The starting design is a 113-residue nanobody against the ATP synthase epsilon chain, modelled lying across a largely hydrophobic patch of the target's β-strands. All the structures and binding effects here are computed, and none has been measured.

Target: MSDFTKPLKCVIISPAGKLLDCSAVGVTFIAHDGSVGVLSNHMPMLCELGLGIMEVELVSTAPKTTPKKFALIDGGFALIHSNMINIIANDAVPGWDLKKEKIDILIESGKKKIKGVPETSEIYTHQTKKNALLEKLVAIAG

Starting nanobody: DVQLVESGGGLVQPGGSLRLSCAASESISSLSALAWYRQGPGEQRELVAVIVTPIAIIYADSVKGRFTISRDNAKNMVYLLMSNLRPEDTAVYYCNRIDDDPWGQGTQVTVSS

This is the structural model for those sequences.
């Protein structure tokens, strides 16, 4: 099985910058209609990203470690081809190198955006879910 | 290897419009992500817009509603229509595939009165 000698290259990019460029064992992300897992030599695919936490299993040279990185992805596209996955995100918040204070600022900003917005609106429900995922990101990455 | 050549830059007044073009030397796969980047004086290169298909497009917040990216696969072209230009849009604009190196020469856009 030659497929498993070549790790998957994972790139996460948003308009704010490139957040990750690494070799991965596998990647799990939230598509519009469900969770998708990608391993080495996956078929070419383009899919729309939903709102969710993405998991990247990193390649490790240390024999007893399986390091993982988590990021909140809020929309965009996942493009898989040539043993590479490009996450082209509308918005992305990395779970690594992140201070809790920064996450709290993002949650407060989100709460301000929905003040006076009807609770039945898509804007309100989207932001409420996003705030909950930001708290989860702190818990699982921290 | 595919070469991408930018053109269409120039000097324009604030509020003006420009259309940038990016010509590919060969056909580009419909599953390739194509992007416009820009680099202002003393700034790092930043992503402006990405297109994969006509319904799979991302814009930087600073250009949403003012810039439109499009592609014509039959002509091997990528375009950036820039409207309501501001002095802060002054930069060298680059076209490239999202996962590719090296970069072309770019095309200069200068927004000044």
């Amino acid at each position: 099985m030659s497929d498993f000698t070549k790790p998957l290259k994972c790139v996460i990019i948003s308009p704010a910058g490139k957040l990750l460029d690494c070799s991965a064992v596998g990647v799990t992300f939230i598509a519009h209609d469900g969770s998708v897992g990608v391993l080495s030599n996956h078929m070419p695919m383009l899919c729309e990203l939903g709102l969710g936490i993405m998991e990247v299993e990193l390649v490790s040279t240390a024999p007893k470690t399986t390091p993982k990185k988590f990021a909140l992805i809020d929309g965009g596209f996942a493009l898989i081809h040539s043993n590479m996955i490009n996450i082209i995100a509308n918005d992305a918040v990395p779970g690594w190198d992140l201070k809790k204070e920064k996450i709290d600022i993002l949650i407060e900003s989100g709460k301000k955006k929905i003040k006076g917005v009807p609770e039945t609106s898509e804007i309100y429900t989207h932001q409420t879910k996003k705030n909950a995922l930001l708290e989860k990101l702190v818990a699982i990455a921290g | 290897d595919v070469q991408l050549v930018e053109s269409g830059g120039g000097l324009v007044q604030p509020g003006g419009s420009l259309r940038l073009s990016c010509a590919a030397s060969e056909s580009i796969s419909s599953l390739s992500a194509l992007a416009w980047y820009r680099q202002g004086p003393g700034e790092q290169r930043e992503l402006v817009a990405v297109i994969v298909t006509p319904i799979a497009i991302i814009y930087a917040d600073s250009v949403k509603g003012r810039f439109t990216i499009s592609r014509d696969n039959a002509k091997n072209m990528v375009y950036l229509l820039m409207s309501n230009l501001r002095p802060e849009d002054t930069a060298v604009y680059y076209c490239n595939r999202i996962d590719d190196d090296p970069w072309g020469q770019g095309t200069q856009v200068t927004v000044s009165s």

Numbering runs sequentially along each chain, with no antibody scheme. In the binder's CDR2, V50 rests on target I88, V52 on L46 and A56 on F77, while I58 spans target P15, F77, I88 and A89. Around them, L31 in CDR1 meets target L79, framework L47 covers target I13 and P15, and CDR3 sets I98 against target I13 and D99 against M84. Each mutant is made from, and compared with, the best design so far.

With I98H in CDR3, predicted association is strongly disfavored relative to the starting design. The isoleucine sits on target I13, whereas the histidine mutant cannot be placed reliably. My inference is that a flat, polar ring is a poor substitute in this aliphatic contact.

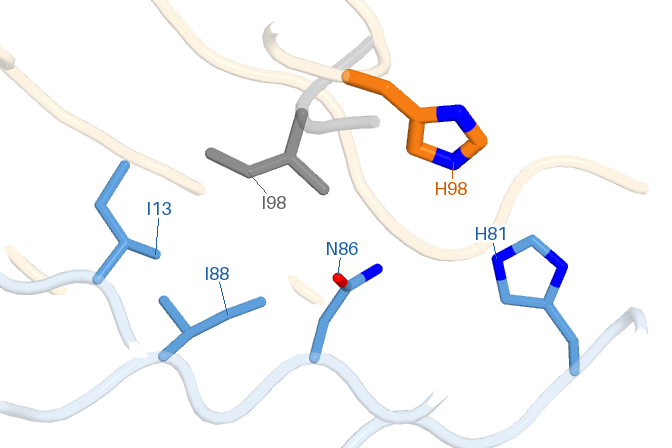
I98H overlaid on the earlier pose, with the old side chain gray, the new one orange and target I13, H81, N86 and I88 blue. These views use one predicted model apiece and draw its polar contacts as dashes; only those that persist from model to model count as bonds in the text.

The way I read the prediction, V52M with A56V in CDR2 is a large loss for binding. The original residues touch target L46 and F77, and the mutant has no dependable pose. Both side chains grow, so crowding is plausible, but either could be responsible.

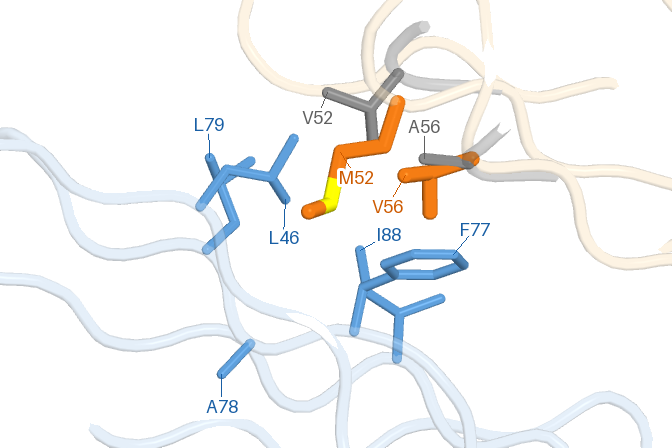
V52M and A56V overlaid on the earlier pose, near target L46, F77 and L79.

Per the model, S32A in CDR1 with D99E in CDR3 probably leaves recognition intact. Residue 32 still only grazes target L79, now H81 too, and the longer acid stays on target M84. Contacts appear elsewhere, including binder Y37 on target I13, without a clear benefit, so the starting design stays.

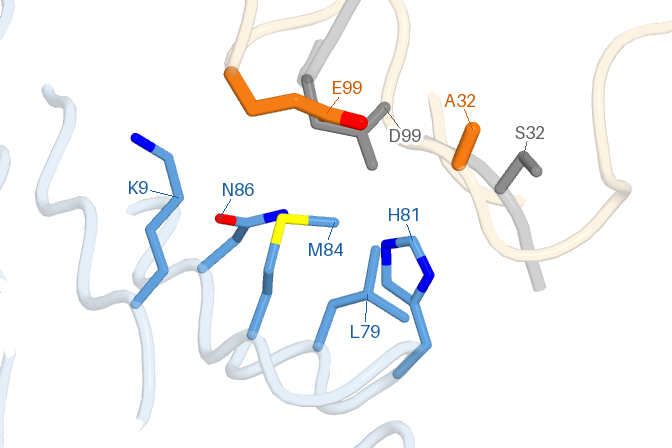
S32A and D99E with target K9, L79, H81 and M84.

The V50Y/Y59R mutant, changed twice in CDR2, is predicted to bind far worse. V50 lies against target I88, while Y59 only brushes target P15. I suspect tyrosine is too big for position 50, though without a trustworthy pose or separate mutants, the new arginine remains a suspect too.

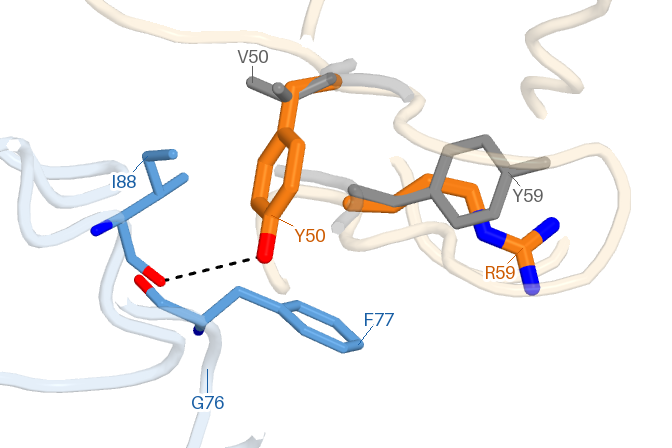
V50Y and Y59R with target G76, F77 and I88.

Next is D99P in CDR3, and its computed binding is stronger than the starting design's. Proline keeps target M84 and adds V11, although binder I58 slips off target P15. A compact nonpolar ring probably suits these greasy neighbors better than either acid, and it may also stiffen the loop. D99P is carried forward.

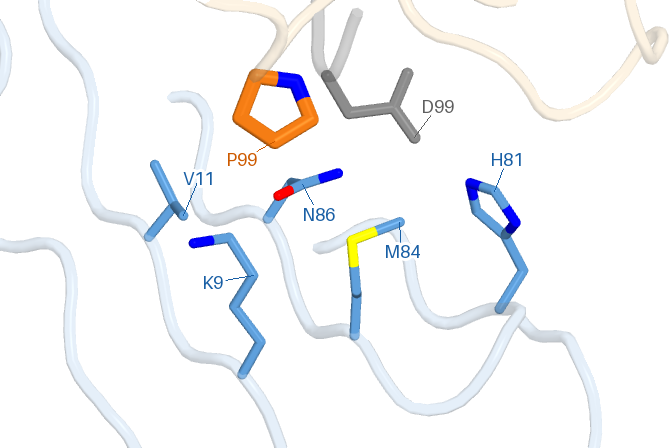
D99P with target V11, M84 and N86.

For the binder carrying I58V in CDR2, modelled association is disfavored relative to the best design so far. Isoleucine here reaches target G76, F77, I88, A89 and N90, but valine holds only F77 and I88. Both are hydrophobic and β-branched, which points to reach as the missing ingredient.

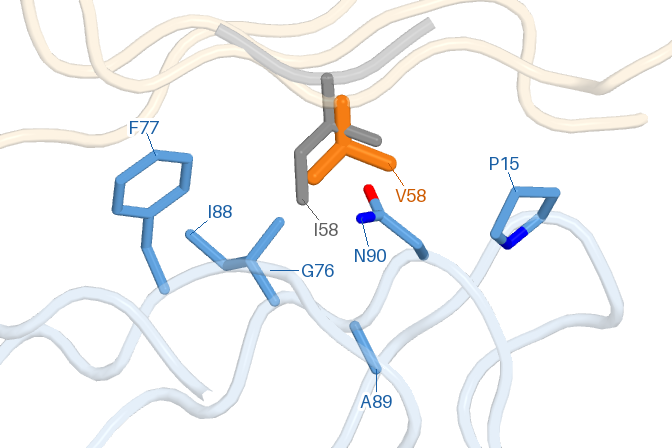
I58V with target G76, F77, I88, A89 and N90.

As I see it, pairing V52L with I58V is a large predicted loss. V52 normally lies on target L46 and L79, and this mutant finds no convincing placement. Since I58V alone costs less, leucine at 52 seems to add a penalty, perhaps through its different branching.

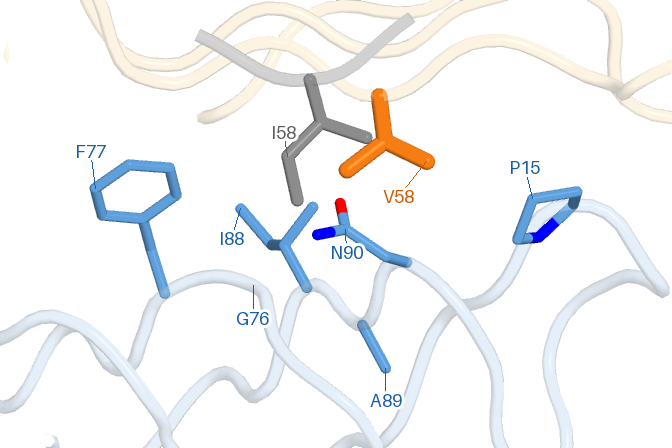
I58V in the double mutant, with target F77, I88, A89 and N90.

According to the model, A56S with I57T in CDR2 probably impairs recognition. Before and after, residue 56 leans on target F77 and residue 57 skims it, so the contacts don't explain the drop. Two new hydroxyls beside an aromatic ring might carry a desolvation cost.

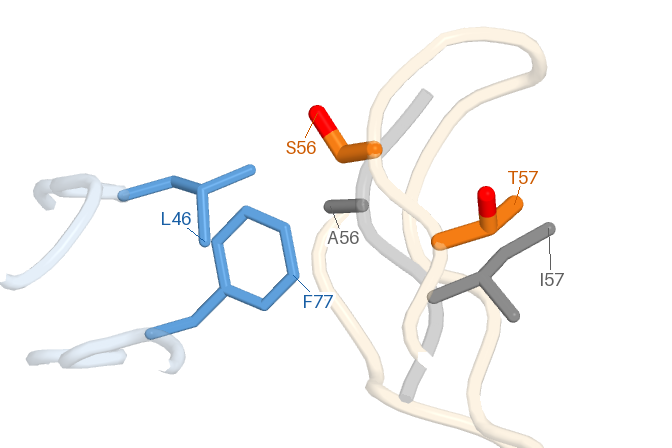
A56S and I57T with target L46 and F77.

The mutant combining T53S in CDR2 with P99L in CDR3 is expected to bind far worse. T53 is only marginally in touch with target L46, whereas P99 sits on target V11 and M84. Losing the proline looks the likelier cause, but there is no reliable pose to check.

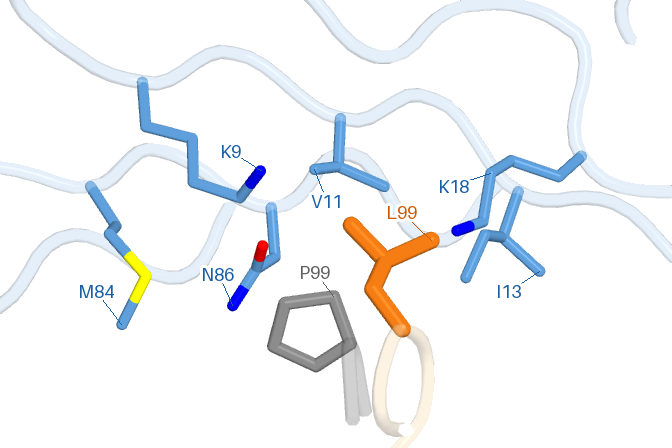
P99L overlaid on the earlier pose, near target V11, M84 and N86.

For I57F on its own, computed binding is on par with the best design so far. Phenylalanine skims target F77 just as isoleucine does, so the added ring finds no real packing, and binder L58's predecessor, I58, loses target A89. The mutation is not kept.

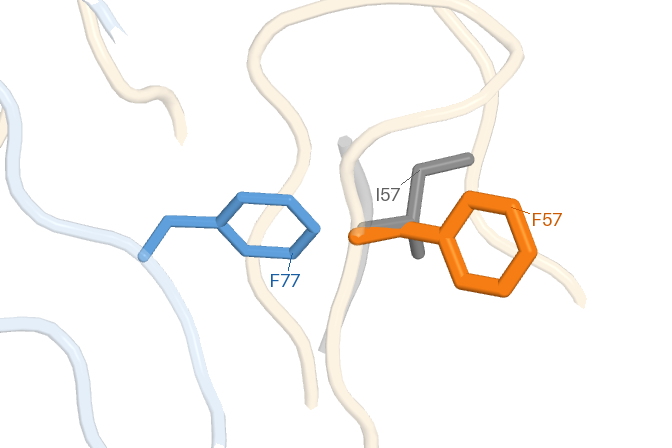
I57F with target F77.

With I28L in CDR1 and I58L in CDR2, predicted association is favored over the best design so far. Residue 28 makes no steady contact in either form. L58 gives up target G76 and F77, picks up P15 and keeps I88, A89 and N90, while binder V50 and V52 now meet F77. That repacking suggests leucine's shape suits position 58, though the pair is never separated. Both mutations join D99P.

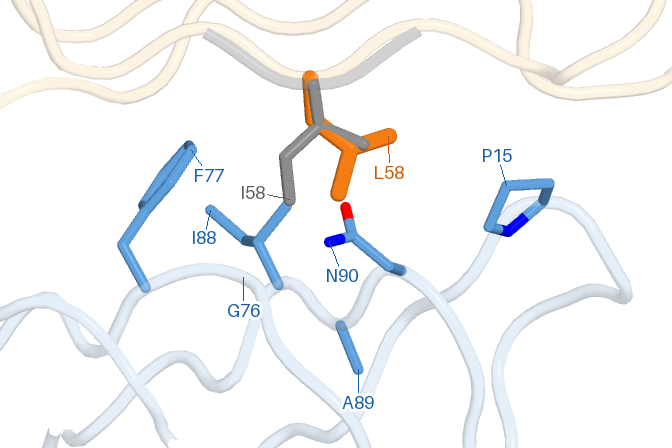
I58L with target P15, F77, I88, A89 and N90.

I read I98L with P99L in CDR3 as a large loss in modelled binding. I98 by now covers target I13, N86 and I88, with P99 on V11 and M84, and the double leucine cannot be docked with confidence. Hydrophobicity alone is apparently not enough for this loop, where side-chain shape or backbone geometry may matter.

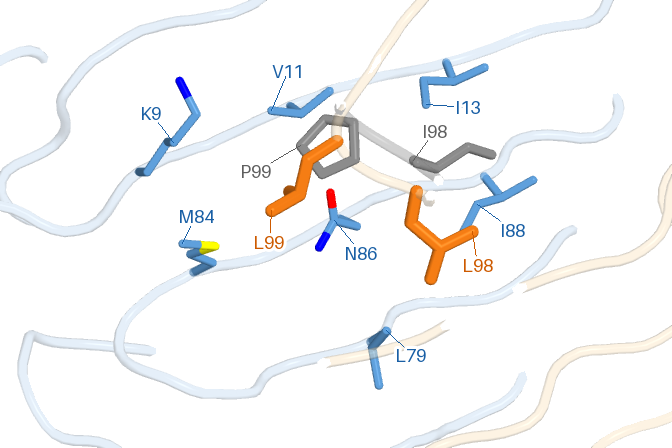
I98L and P99L with target V11, I13, M84, N86 and I88.

Per the model, L31V in CDR1 with I98F in CDR3 probably impairs recognition severely. The mutations shorten the side chain on target L79 and put a bulky ring in place of the one on target I13, N86 and I88. No credible pose emerges. That fits a preference for isoleucine at 98, although L31V may contribute.

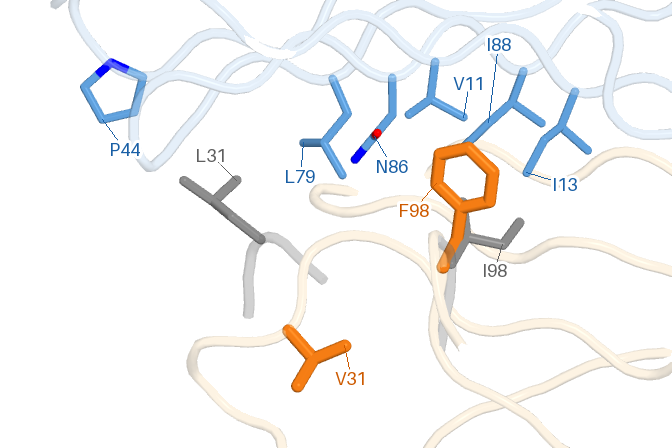
L31V and I98F overlaid on the earlier pose, near target I13, L79, N86 and I88.

The I55R/A56H mutant, in CDR2, is predicted to bind better. I55 has no lasting contact, but arginine just reaches target E48, where opposite charges may help. Histidine occupies alanine's spot on target L46 and F77, presumably offering them more surface, and binder L58 now touches F77. I can't divide the credit, and both mutations are carried forward.

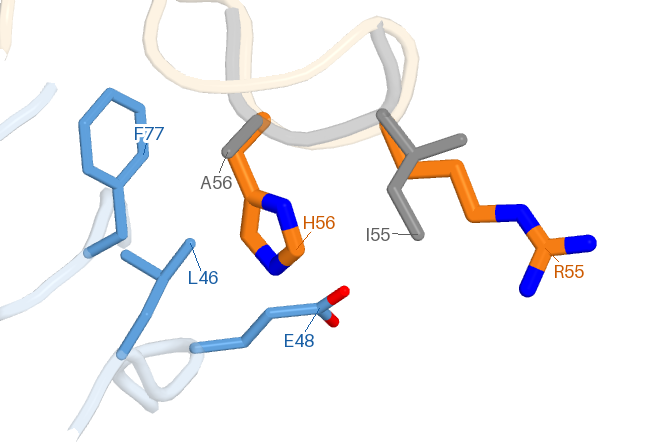
I55R and A56H with target L46, E48 and F77.

Then comes A33I in CDR1 with H56L in CDR2, whose computed binding is far weaker than that of the best design so far. A33 sits at the edge of contact with target L79 and I88, so isoleucine may crowd them, while leucine removes the ring lying on target L46 and F77. With no dependable pose, both explanations are guesses.

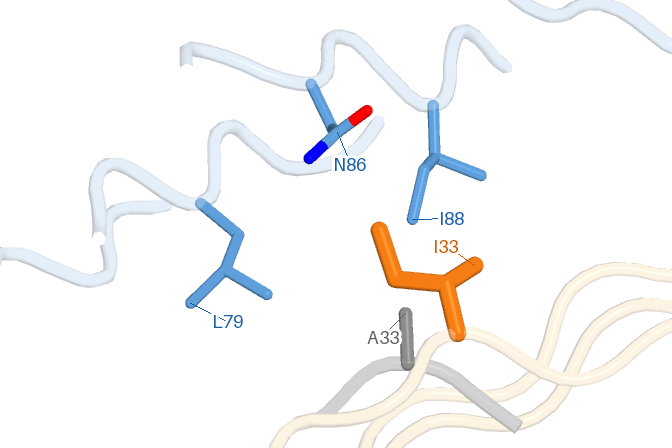
A33I with target L79, N86 and I88.

For the binder carrying V52I in CDR2, predicted association is on par with the best design so far. Isoleucine keeps target L46 and F77 and adds L79, but binder V50 and L58 both come off F77. It looks like an even trade, and valine stays.

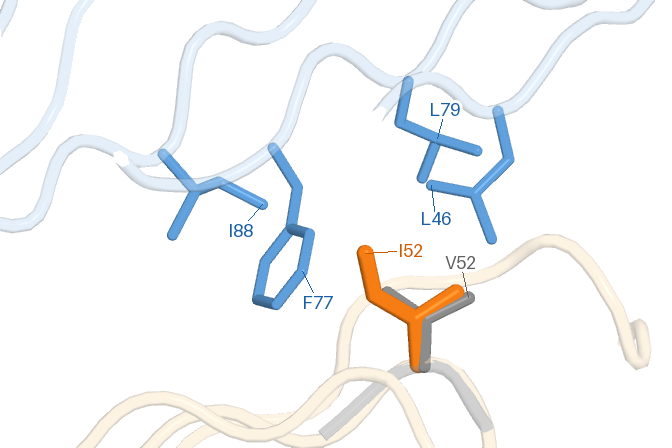
V52I with target L46, F77, L79 and I88.

To my eye, A33V in CDR1 with L58Q in CDR2 is a large predicted loss. V33 now presses on target N86 and I88. Q58 keeps target I88 and hydrogen-bonds to the backbone of A89, but gives up packing on P15, F77, A89 and N90. Elsewhere, binder L31 gains target H81, while binder L47, V50 and V52 lose target S14, F77 and L46, respectively. The hydrogen bond seemingly cannot repay the lost packing, though either mutation could drive the shift.

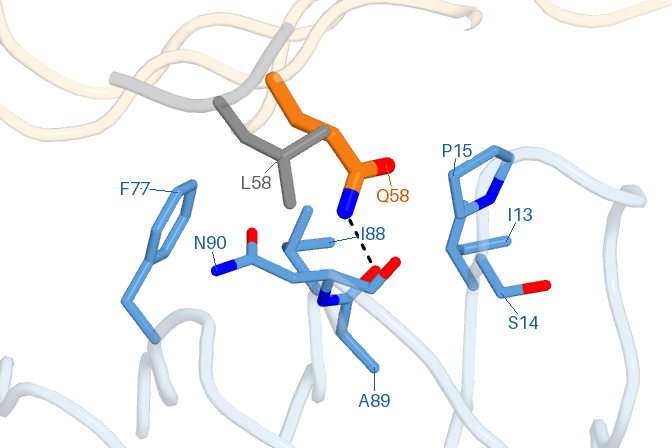
L58Q with target P15, F77, I88, A89 and N90.

The best design overall carries I28L, I55R, A56H, I58L and D99P. It is predicted to bind far better than the start, with a confidently modelled interface.

Final nanobody: DVQLVESGGGLVQPGGSLRLSCAASESLSSLSALAWYRQGPGEQRELVAVIVTPRHILYADSVKGRFTISRDNAKNMVYLLMSNLRPEDTAVYYCNRIPDDPWGQGTQVTVSS

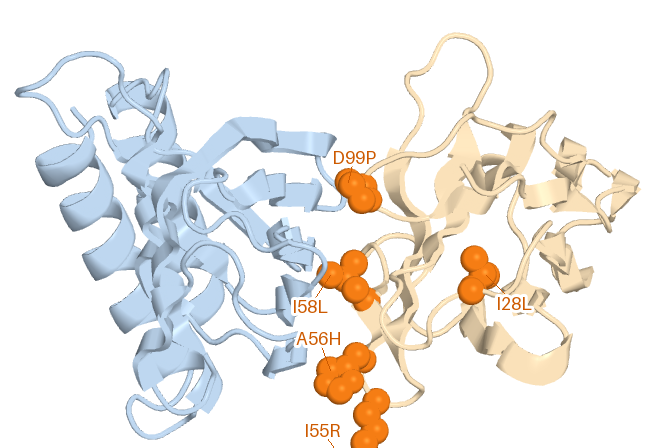
The final complex, with the target pale blue, the binder pale orange and side chains that differ from the start as orange spheres.

What the predictions favor against this target is closely fitted, mostly nonpolar packing. CDR2 carries much of it, over target P15, L46, F77 and I88 through N90. It does best with valine at 50, valine or isoleucine at 52, and a hydrophobe with leucine's reach at 58. Histidine at 56 is favored together with arginine at 55, near target E48. In CDR3, the preference is for isoleucine at 98, on target I13, N86 and I88, and proline at 99, on target V11, M84 and N86. Binder L31 completes the patch at target L46 and L79, as do framework L47 and A60 at P15.

The clearest things to avoid are histidine at 98 and shortening 58. On the weaker evidence of paired mutations, the predictions also disfavor leucine or phenylalanine at 98, leucine at 99, glutamine at 58, methionine or leucine at 52, hydroxyls at 56 and 57, and extra bulk at 33 or 50.